# Design review: a nanobody against a bacterial peroxiredoxin

The starting design was a 125-residue nanobody that sat against a thioredoxin-dependent peroxiredoxin from Alphaproteobacteria, mainly through its CDR3 loop. All structures and binding outcomes here were computed, with no affinity measurements behind them.

Target sequence: MAKAAATPKTKAANTKAAKVKTASSSANLPAPGSKAPAFNLPADDGGAVTLKGLVGKKVVLYFYPKDDTPGCTTEAIAFSALKKKFDAAGAVVLGVSKDTVEKHCKFRDKHGLTVRLLSDEGGKMLEAYGAWGEKSLYGRKFMGITRTTFLIDGKGVVSKVWPKVKVNGHAEEVLAAVKEL

Starting nanobody: QVQLQESGGGLVQAGGSLRLSCTTSGFTFDNYLLSWFRQAPGEEREFVGAIDWSSGDTYYADSVKGRFTISRDNAKNTFYLQMNSLKTEDTAVYYCAAVDLSGVDDDYENIFDYWGQGTQVTVSS

Predicted structure:
Amino acid sequence: MAKAAATPKTKAANTKAAKVKTASSSANLPAPGSKAPAFNLPADDGGAVTLKGLVGKKVVLYFYPKDDTPGCTTEAIAFSALKKKFDAAGAVVLGVSKDTVEKHCKFRDKHGLTVRLLSDEGGKMLEAYGAWGEKSLYGRKFMGITRTTFLIDGKGVVSKVWPKVKVNGHAEEVLAAVKEL
Amino acid sequence: QVQLQESGGGLVQAGGSLRLSCTTSGFTFDNYLLSWFRQAPGEEREFVGAIDWSSGDTYYADSVKGRFTISRDNAKNTFYLQMNSLKTEDTAVYYCAAVDLSGVDDDYENIFDYWGQGTQVTVSS
Repeated sequence: MAKAAATPKTKAANTKAAKVKTASSSANLPAPGSKAPAFNLPADDGGAVTLKGLVGKKVVLYFYPKDDTPGCTTEAIAFSALKKKFDAAGAVVLGVSKDTVEKHCKFRDKHGLTVRLLSDEGGKMLEAYGAWGEKSLYGRKFMGITRTTFLIDGKGVVSKVWPKVKVNGHAEEVLAAVKEL
Repeated sequence: QVQLQESGGGLVQAGGSLRLSCTTSGFTFDNYLLSWFRQAPGEEREFVGAIDWSSGDTYYADSVKGRFTISRDNAKNTFYLQMNSLKTEDTAVYYCAAVDLSGVDDDYENIFDYWGQGTQVTVSS
């Protein structure tokens, strides 16, 4: 028996399928030079992670739409592949989505991820970091996570923001910025 | 695992009506957009219409507005395409598809996560 579904993904790549439009970033997107908003969230590896608890370390926060989608998987794998280089540069990498800790554990185990994954089920961190914004598809407007990355210095100050991230090459670009900080 | 299966295709005379069903399984419907597409031989797949599962709001391609209606039955995990006033140019394989709107990504062209196998609709003159 043929396995799960002849997916039309190859055919869909040849269609004029819908294009998602992401609205401009909200006014609450923290700017370079500002204090990063506080957070206190559960992680895939247990316990809670707070910004205060990371004082002294550079922090990479990357916000992503959902565990185990193609773009989010590619991004998580790319950051995980650079884990040793981020560690050597004094940085921790945290992925953030609305998925539960249980979903994060499954996502991590499925793909061998080495980044920490934070669960923002309530969406308060997403809103505070301006990563929860308006999108549209076929003229239908909806709220969703805009792929966004922050680099935060050891004093909890935002050093750099990547709004509307494109995944290809991104993890390497972030590592370069970490090294310059 | 999310699965989609279409049914209800067939042969119908122009001016007639037909209702397609898409039975879904393996997910909650929070934040999903469920859609119908169609593809005639030798042509690109085209959007027909969609329903936002949580709100019930519907959206249609201009070519089918006023003739086609999308509805849902939450209890059966099924959504429908009611096709009225059918024309020969509606002849195509019809697919249902689903996407999690929270997982939609601007970087990737292939935005629909799940697709059915398709059902043939043939409108004769």

Numbering is sequential along each chain, not by an antibody scheme. Binder Leu33, Phe47, Asp52, Tyr59 and Leu101 gathered around the target stretch from Leu137 to Phe142. In CDR3, Asp100, Asp105 and Asp107 met target Lys66, Arg147 and Lys166, respectively. Each round edited the current lead, initially this design, and edits were carried forward only if they improved the prediction.

## CDR3 and the neighbouring loops

Round 1 made D107I. Binder Asp107 had rested against target Lys166 and hydrogen-bonded to the Val167 backbone. All told, the variant was predicted to bind more weakly than the current lead. Isoleucine kept the Lys166 contact, but the hydrogen bond disappeared and the pose shifted, suggesting that this stretch of target backbone needed a polar partner.

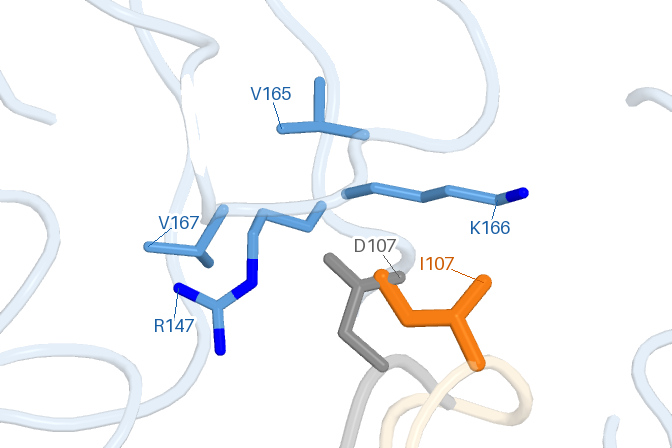
D107I beside target Arg147, Lys166 and Val167, with the old side chain gray, the new one orange and target residues blue. Here and below, any dashes link polar atoms that lie close in one sampled model; only those that persist from model to model count as bonds in the text.

Round 2 combined L101I, G103K and Y108F. Binder Leu101 had touched target Phe142, Gly103 had grazed Pro65, Lys66 and Thr69, and Tyr108 had met Gly71. Predicted target engagement fell relative to the current lead. In a shifted pose, Ile101 added target Arg140, Lys103 pressed against Lys66 and Thr69, and Phe108 added Val167. Placing lysine beside lysine may have offset the extra packing, although no edit was isolated.

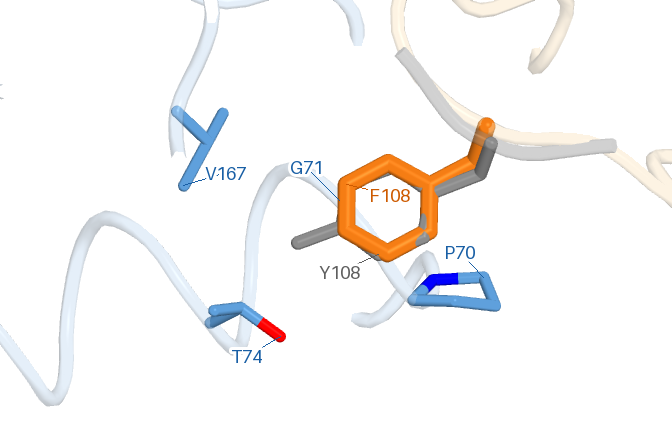
Y108F with target Pro70, Gly71, Thr74 and Val167.

Round 3 tried L33A, W53V and V104Y. Binder Leu33 had lain against target Leu137 and Tyr138, while Trp53 had no stable partner. Val104 had touched target Val20 and made a backbone hydrogen bond to Lys135. The changes hurt predicted binding. No reliable pose emerged, so contacts could not show which edit was responsible.

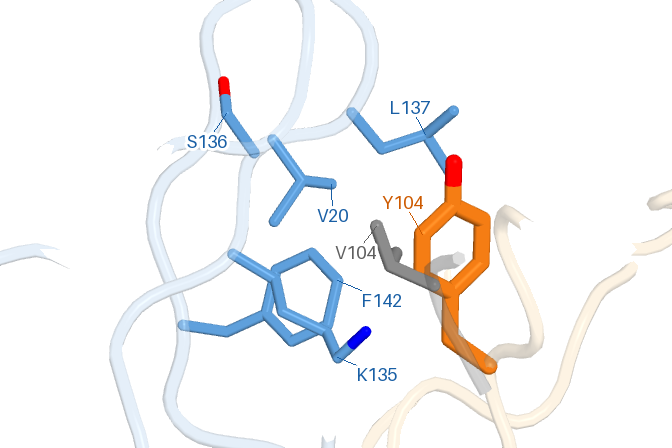
V104Y with target Val20, Lys135, Leu137 and Phe142.

## Around target Lys66 and Leu137

Round 4 introduced D100N, G103P, N110G and I111L. Binder Asp100 had formed a salt bridge with target Lys66, which Gly103 brushed. Asn110 had no lasting contact, and Ile111 had leaned on target Val20 and Leu137. Predicted affinity after these edits was sharply reduced. The nanobody could not be placed with confidence. Proline may have restricted a backbone shape that glycine allowed, but the cause remained unresolved.

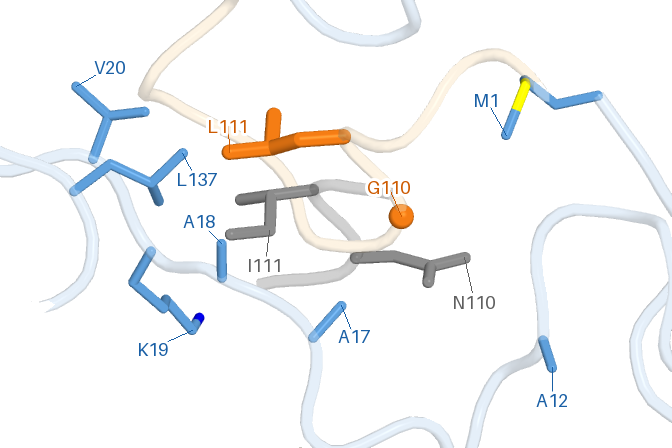
I111L and N110G with target Ala18, Lys19, Val20 and Leu137.

Round 5 made D100Q alone, removing the charge that paired with target Lys66. For modelled binding, the edit was essentially inconsequential, and it was not kept. Gln100 only skimmed Lys66, but the pose moved so that binder Ser102 met target Trp132 and Ile145, and binder Asp107 paired with Arg147. These gains may have compensated for the lost salt bridge.

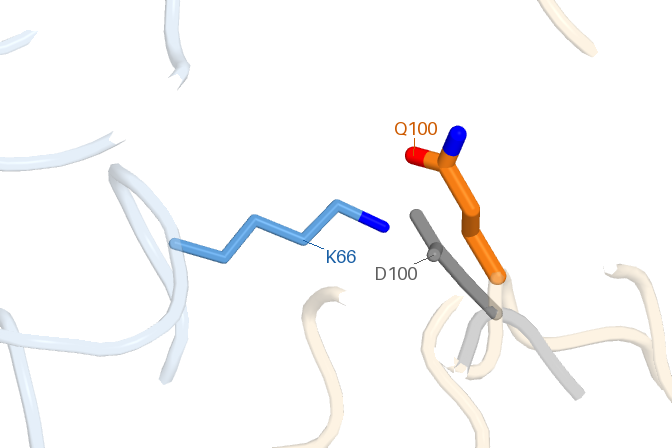
D100Q beside target Lys66.

Round 6 combined L33A, N110G and F112P. Binder Leu33 had contacted target Leu137 and Tyr138, Phe112 had grazed Tyr138, and Asn110 had no regular partner. All told, the variant was predicted to bind far more weakly. It had no dependable pose. A smaller side chain at 33 and a proline at 112 could each have undermined the fit around Tyr138.

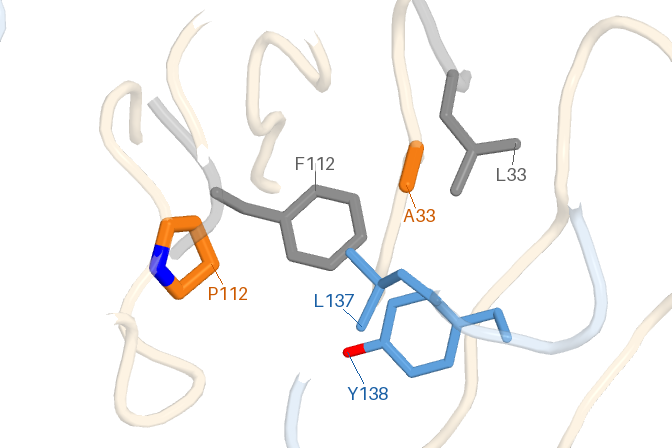
L33A and F112P with target Leu137 and Tyr138.

Round 7 made I111Q, where binder Ile111 had touched target Val20 and Leu137. Predicted engagement improved, and the variant became the current lead. Glutamine kept both partners. As the pose adjusted, binder Leu33 reached target Arg140, Phe37 reached Tyr138 and Tyr59 reached Gly139. The benefit probably came from this broader seating.

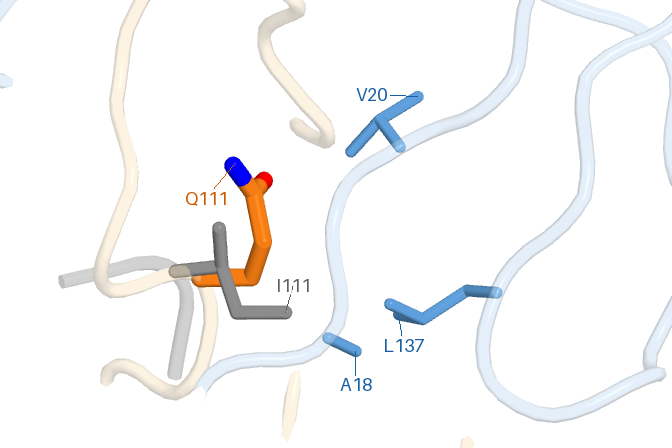
I111Q with target Ala18, Val20 and Leu137.

## The acidic stretch of CDR3 and its neighbours

Round 8 tested D106M. In the current lead, binder Asp106 had a hydrogen bond to target Thr22 and a salt bridge to Lys135. The change hurt predicted binding. Methionine lost both interactions and merely brushed target Val20, while binder Asp107 lost its bond to the Val167 backbone. A nonpolar side chain apparently could not replace the carboxylate here.

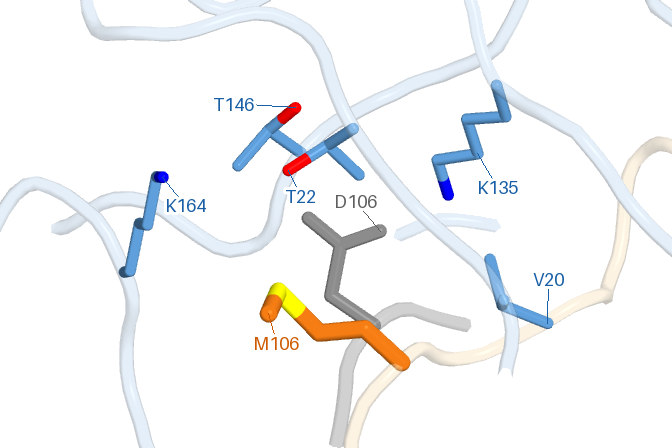
D106M with target Val20, Thr22 and Lys135.

Round 9 brought together L33I, V104D and Y108I. Binder Leu33 had touched target Leu137 and Arg140, Val104 had engaged Val20, Phe142 and Lys135, and Tyr108 had rested on Pro70. Expected affinity dropped steeply. No trustworthy pose was found. Putting a charge into the largely nonpolar surroundings of position 104 was one plausible cost.

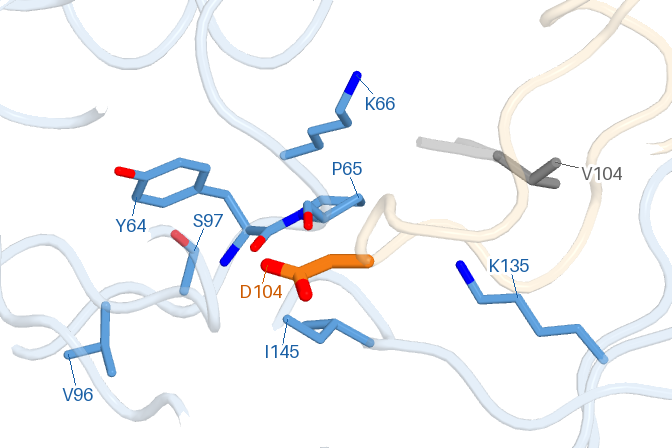
V104D, laid onto the earlier design's pose, with target Pro65, Lys66, Lys135 and Ile145.

Round 10 made E109D, N110G and F112P. Binder Glu109 had lightly touched target Ala17 through Lys19, Asn110 had skimmed Ala13 and Thr15, and Phe112 had sat against Tyr138. For predicted binding, the set was very harmful. The pose was uncertain. Both sets containing F112P fared badly, casting suspicion on the proline, though both also contained N110G.

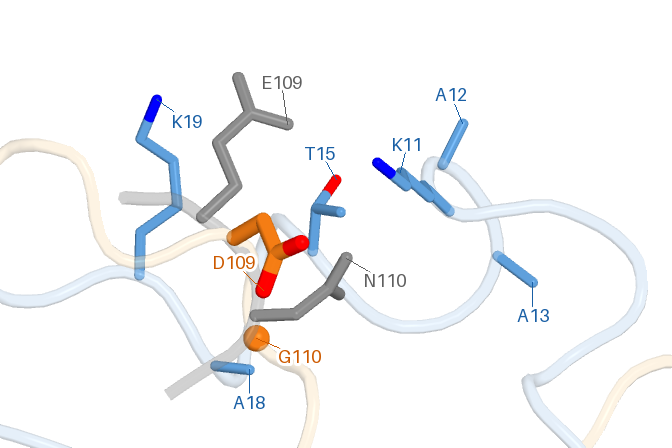
E109D and N110G with target Ala13, Thr15, Ala18 and Lys19.

Round 11 tried D107Q at the binder aspartate that contacted target Lys166 and the Val167 backbone. All told, the variant was predicted to bind about as well as the current lead, and it was not kept. Glutamine hydrogen-bonded to the backbones of target Val165 and Val167, while binder Asp106 lost its bond to Thr22. Together with D107I, this suggested that hydrogen bonding mattered more than charge at 107.

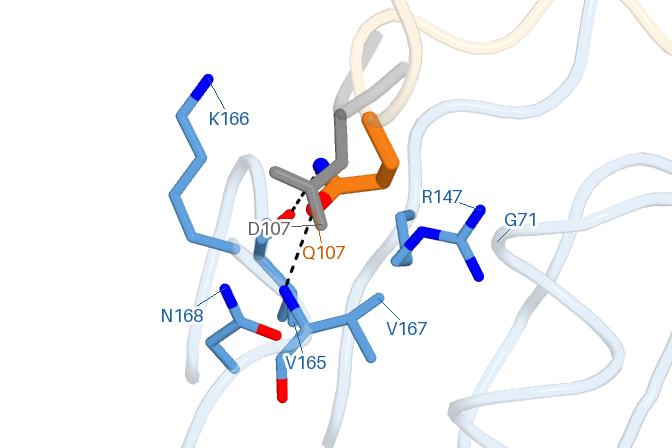
D107Q with target Arg147, Val165, Lys166 and Val167.

## CDR1 and CDR3 around target Leu137 to Phe142

Round 12 combined L33I, L101M and G103I. Binder Leu33 had met target Leu137 and Arg140, Leu101 had met Arg140 and Phe142, and Gly103 had lain just within reach of Pro65, Lys66 and Thr69. Modelled engagement was greatly reduced. Without a reliable pose, the reason was unclear. Crowding at 103 was possible, as was a poor fit for the beta-branched Ile33, also present in round 9.

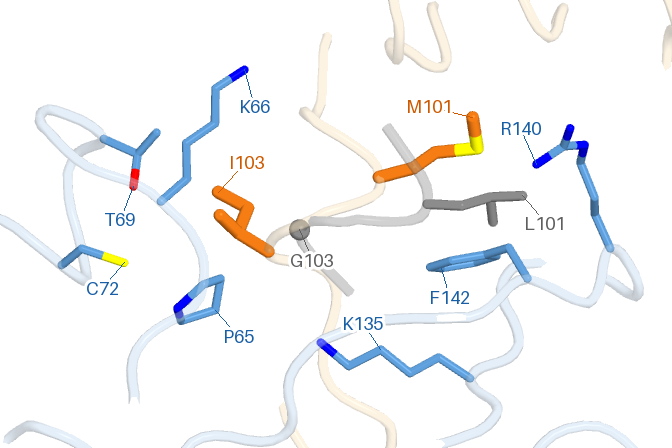
G103I and L101M with target Pro65, Lys66, Thr69, Arg140 and Phe142.

Round 13 introduced N31D, L33F, S54R and D107Q. Binder Asn31 and Ser54 had no persistent contacts, Leu33 had touched target Leu137 and Arg140, and Asp107 had engaged Lys166 and Val167. Predicted binding benefited, and all four edits entered the current lead. Phe33 kept leucine's partners, Gln107 again bonded to the target backbone, and binder Glu44 gained target Lys16. Asp31 and Arg54 found no steady partners. Since D107Q alone had been neutral, the gain presumably required another edit, perhaps the aromatic ring at 33.

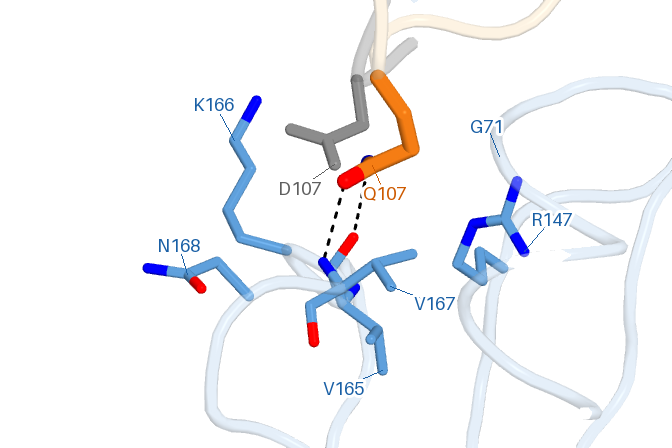
D107Q with target Gly71, Arg147 and Val165 through Asn168.

Round 14 made V104Y, E109G and N110G. Binder Val104 had contacted target Val20, Phe142 and Lys135. Glu109 had touched target Ala17 and shared a backbone hydrogen bond with Ala18, while Asn110 had no fixed partner. Predicted affinity improved, making this the current lead. Tyr104 lay against target Lys135, Leu137 and Phe142, and neither glycine held a contact. In the shifted pose, binder Ser102 bonded to target Lys66 and Asp106 paired with Lys135, although Gln107 released Lys166 and Val167. The glycines may have let the loop accommodate the larger ring. V104Y and N110G had both appeared in weaker-ranked variants, showing why a set's outcome cannot be assigned to each member.

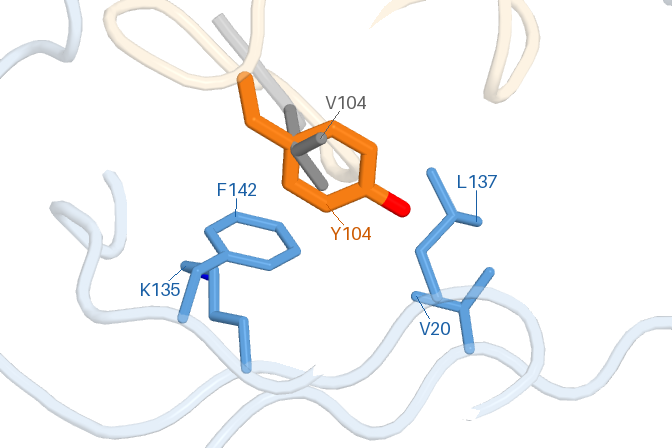
V104Y among target Val20, Lys135, Leu137 and Phe142.

## CDR3 beside target Pro65 to Pro70

Round 15 tested D30N, F33M, S102T and Q111Y. Binder Asp30 had no stable contact, Phe33 had touched target Leu137 and Arg140, Ser102 had bonded to Lys66, and Gln111 had met Leu137. For predicted binding, the combination was harmful. Met33 retained its partners and Asn30 gained none, but Thr102 lost the Lys66 bond and Tyr111 moved to target Thr69 and Pro70. This rearrangement of CDR3 may have accounted for the decline.

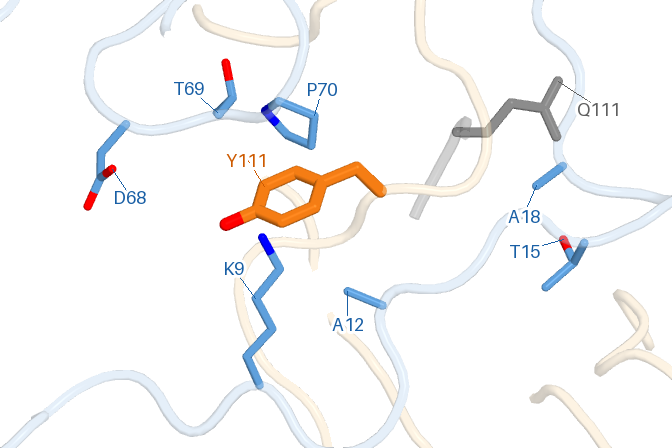
Q111Y with target Asp68, Thr69 and Pro70.

Round 16 made G103M alone, where binder Gly103 had grazed target Pro65 and Lys66. All told, the variant was predicted to bind far more weakly. Methionine reached target Lys66, Lys98 and Asp99, but the pose shifted, and binder Asp100 and Ser102 lost their polar links to Lys66. The added bulk probably displaced the loop, consistent with the poorer predictions for every set that replaced this glycine.

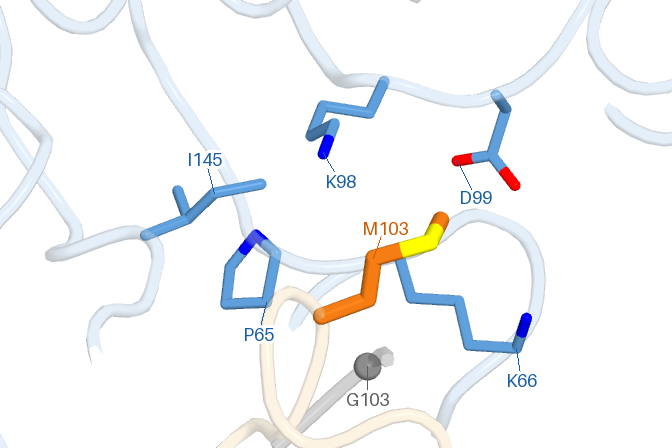
G103M with target Pro65, Lys66, Lys98 and Asp99.

## The whole interface

The best design came from round 14 and carried N31D, L33F, S54R, V104Y, D107Q, E109G, N110G and I111Q. It was predicted to bind far better than the start, with a confidently modelled interface.

Final nanobody: QVQLQESGGGLVQAGGSLRLSCTTSGFTFDDYFLSWFRQAPGEEREFVGAIDWRSGDTYYADSVKGRFTISRDNAKNTFYLQMNSLKTEDTAVYYCAAVDLSGYDDQYGGQFDYWGQGTQVTVSS

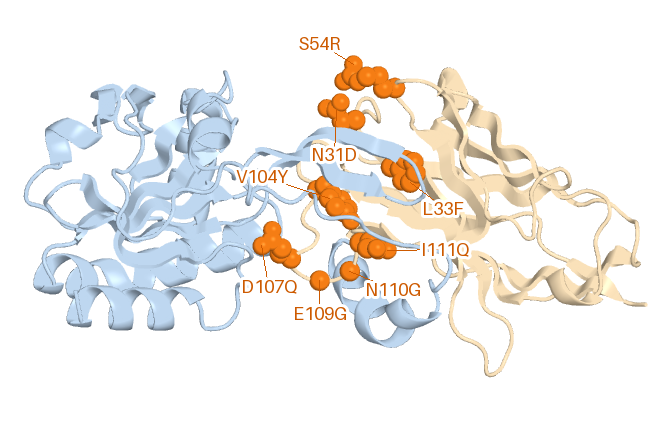
The final complex, with the target pale blue, the binder pale orange and side chains that differ from the start as orange spheres.

The predictions favored aromatic and nonpolar cover over target Leu137 to Phe142, supplied by binder Phe33, Phe37, Phe47, Tyr59, Leu101, Tyr104 and Phe112. Beside that patch, glutamine at 111 was the only edit to improve the prediction when tested alone.

The favored design also paired binder Asp52, Asp100, Asp105 and Asp106 with target Arg140, Lys66, Arg147 and Lys135, respectively, although the charge at 100 appeared dispensable in the starting design. Position 107 suited aspartate or glutamine, either able to hydrogen-bond to the target backbone. Binder Ser102 and Tyr108 added hydrogen bonds to target Lys66 and Thr74.

The predictions argued for keeping glycine at 103 and avoiding nonpolar replacements at 106 and 107. Proline at 112 and alanine or isoleucine at 33 also looked unfavorable, though they were tested only in combinations. New packing was generally a poor trade when it cost CDR3 its polar anchors.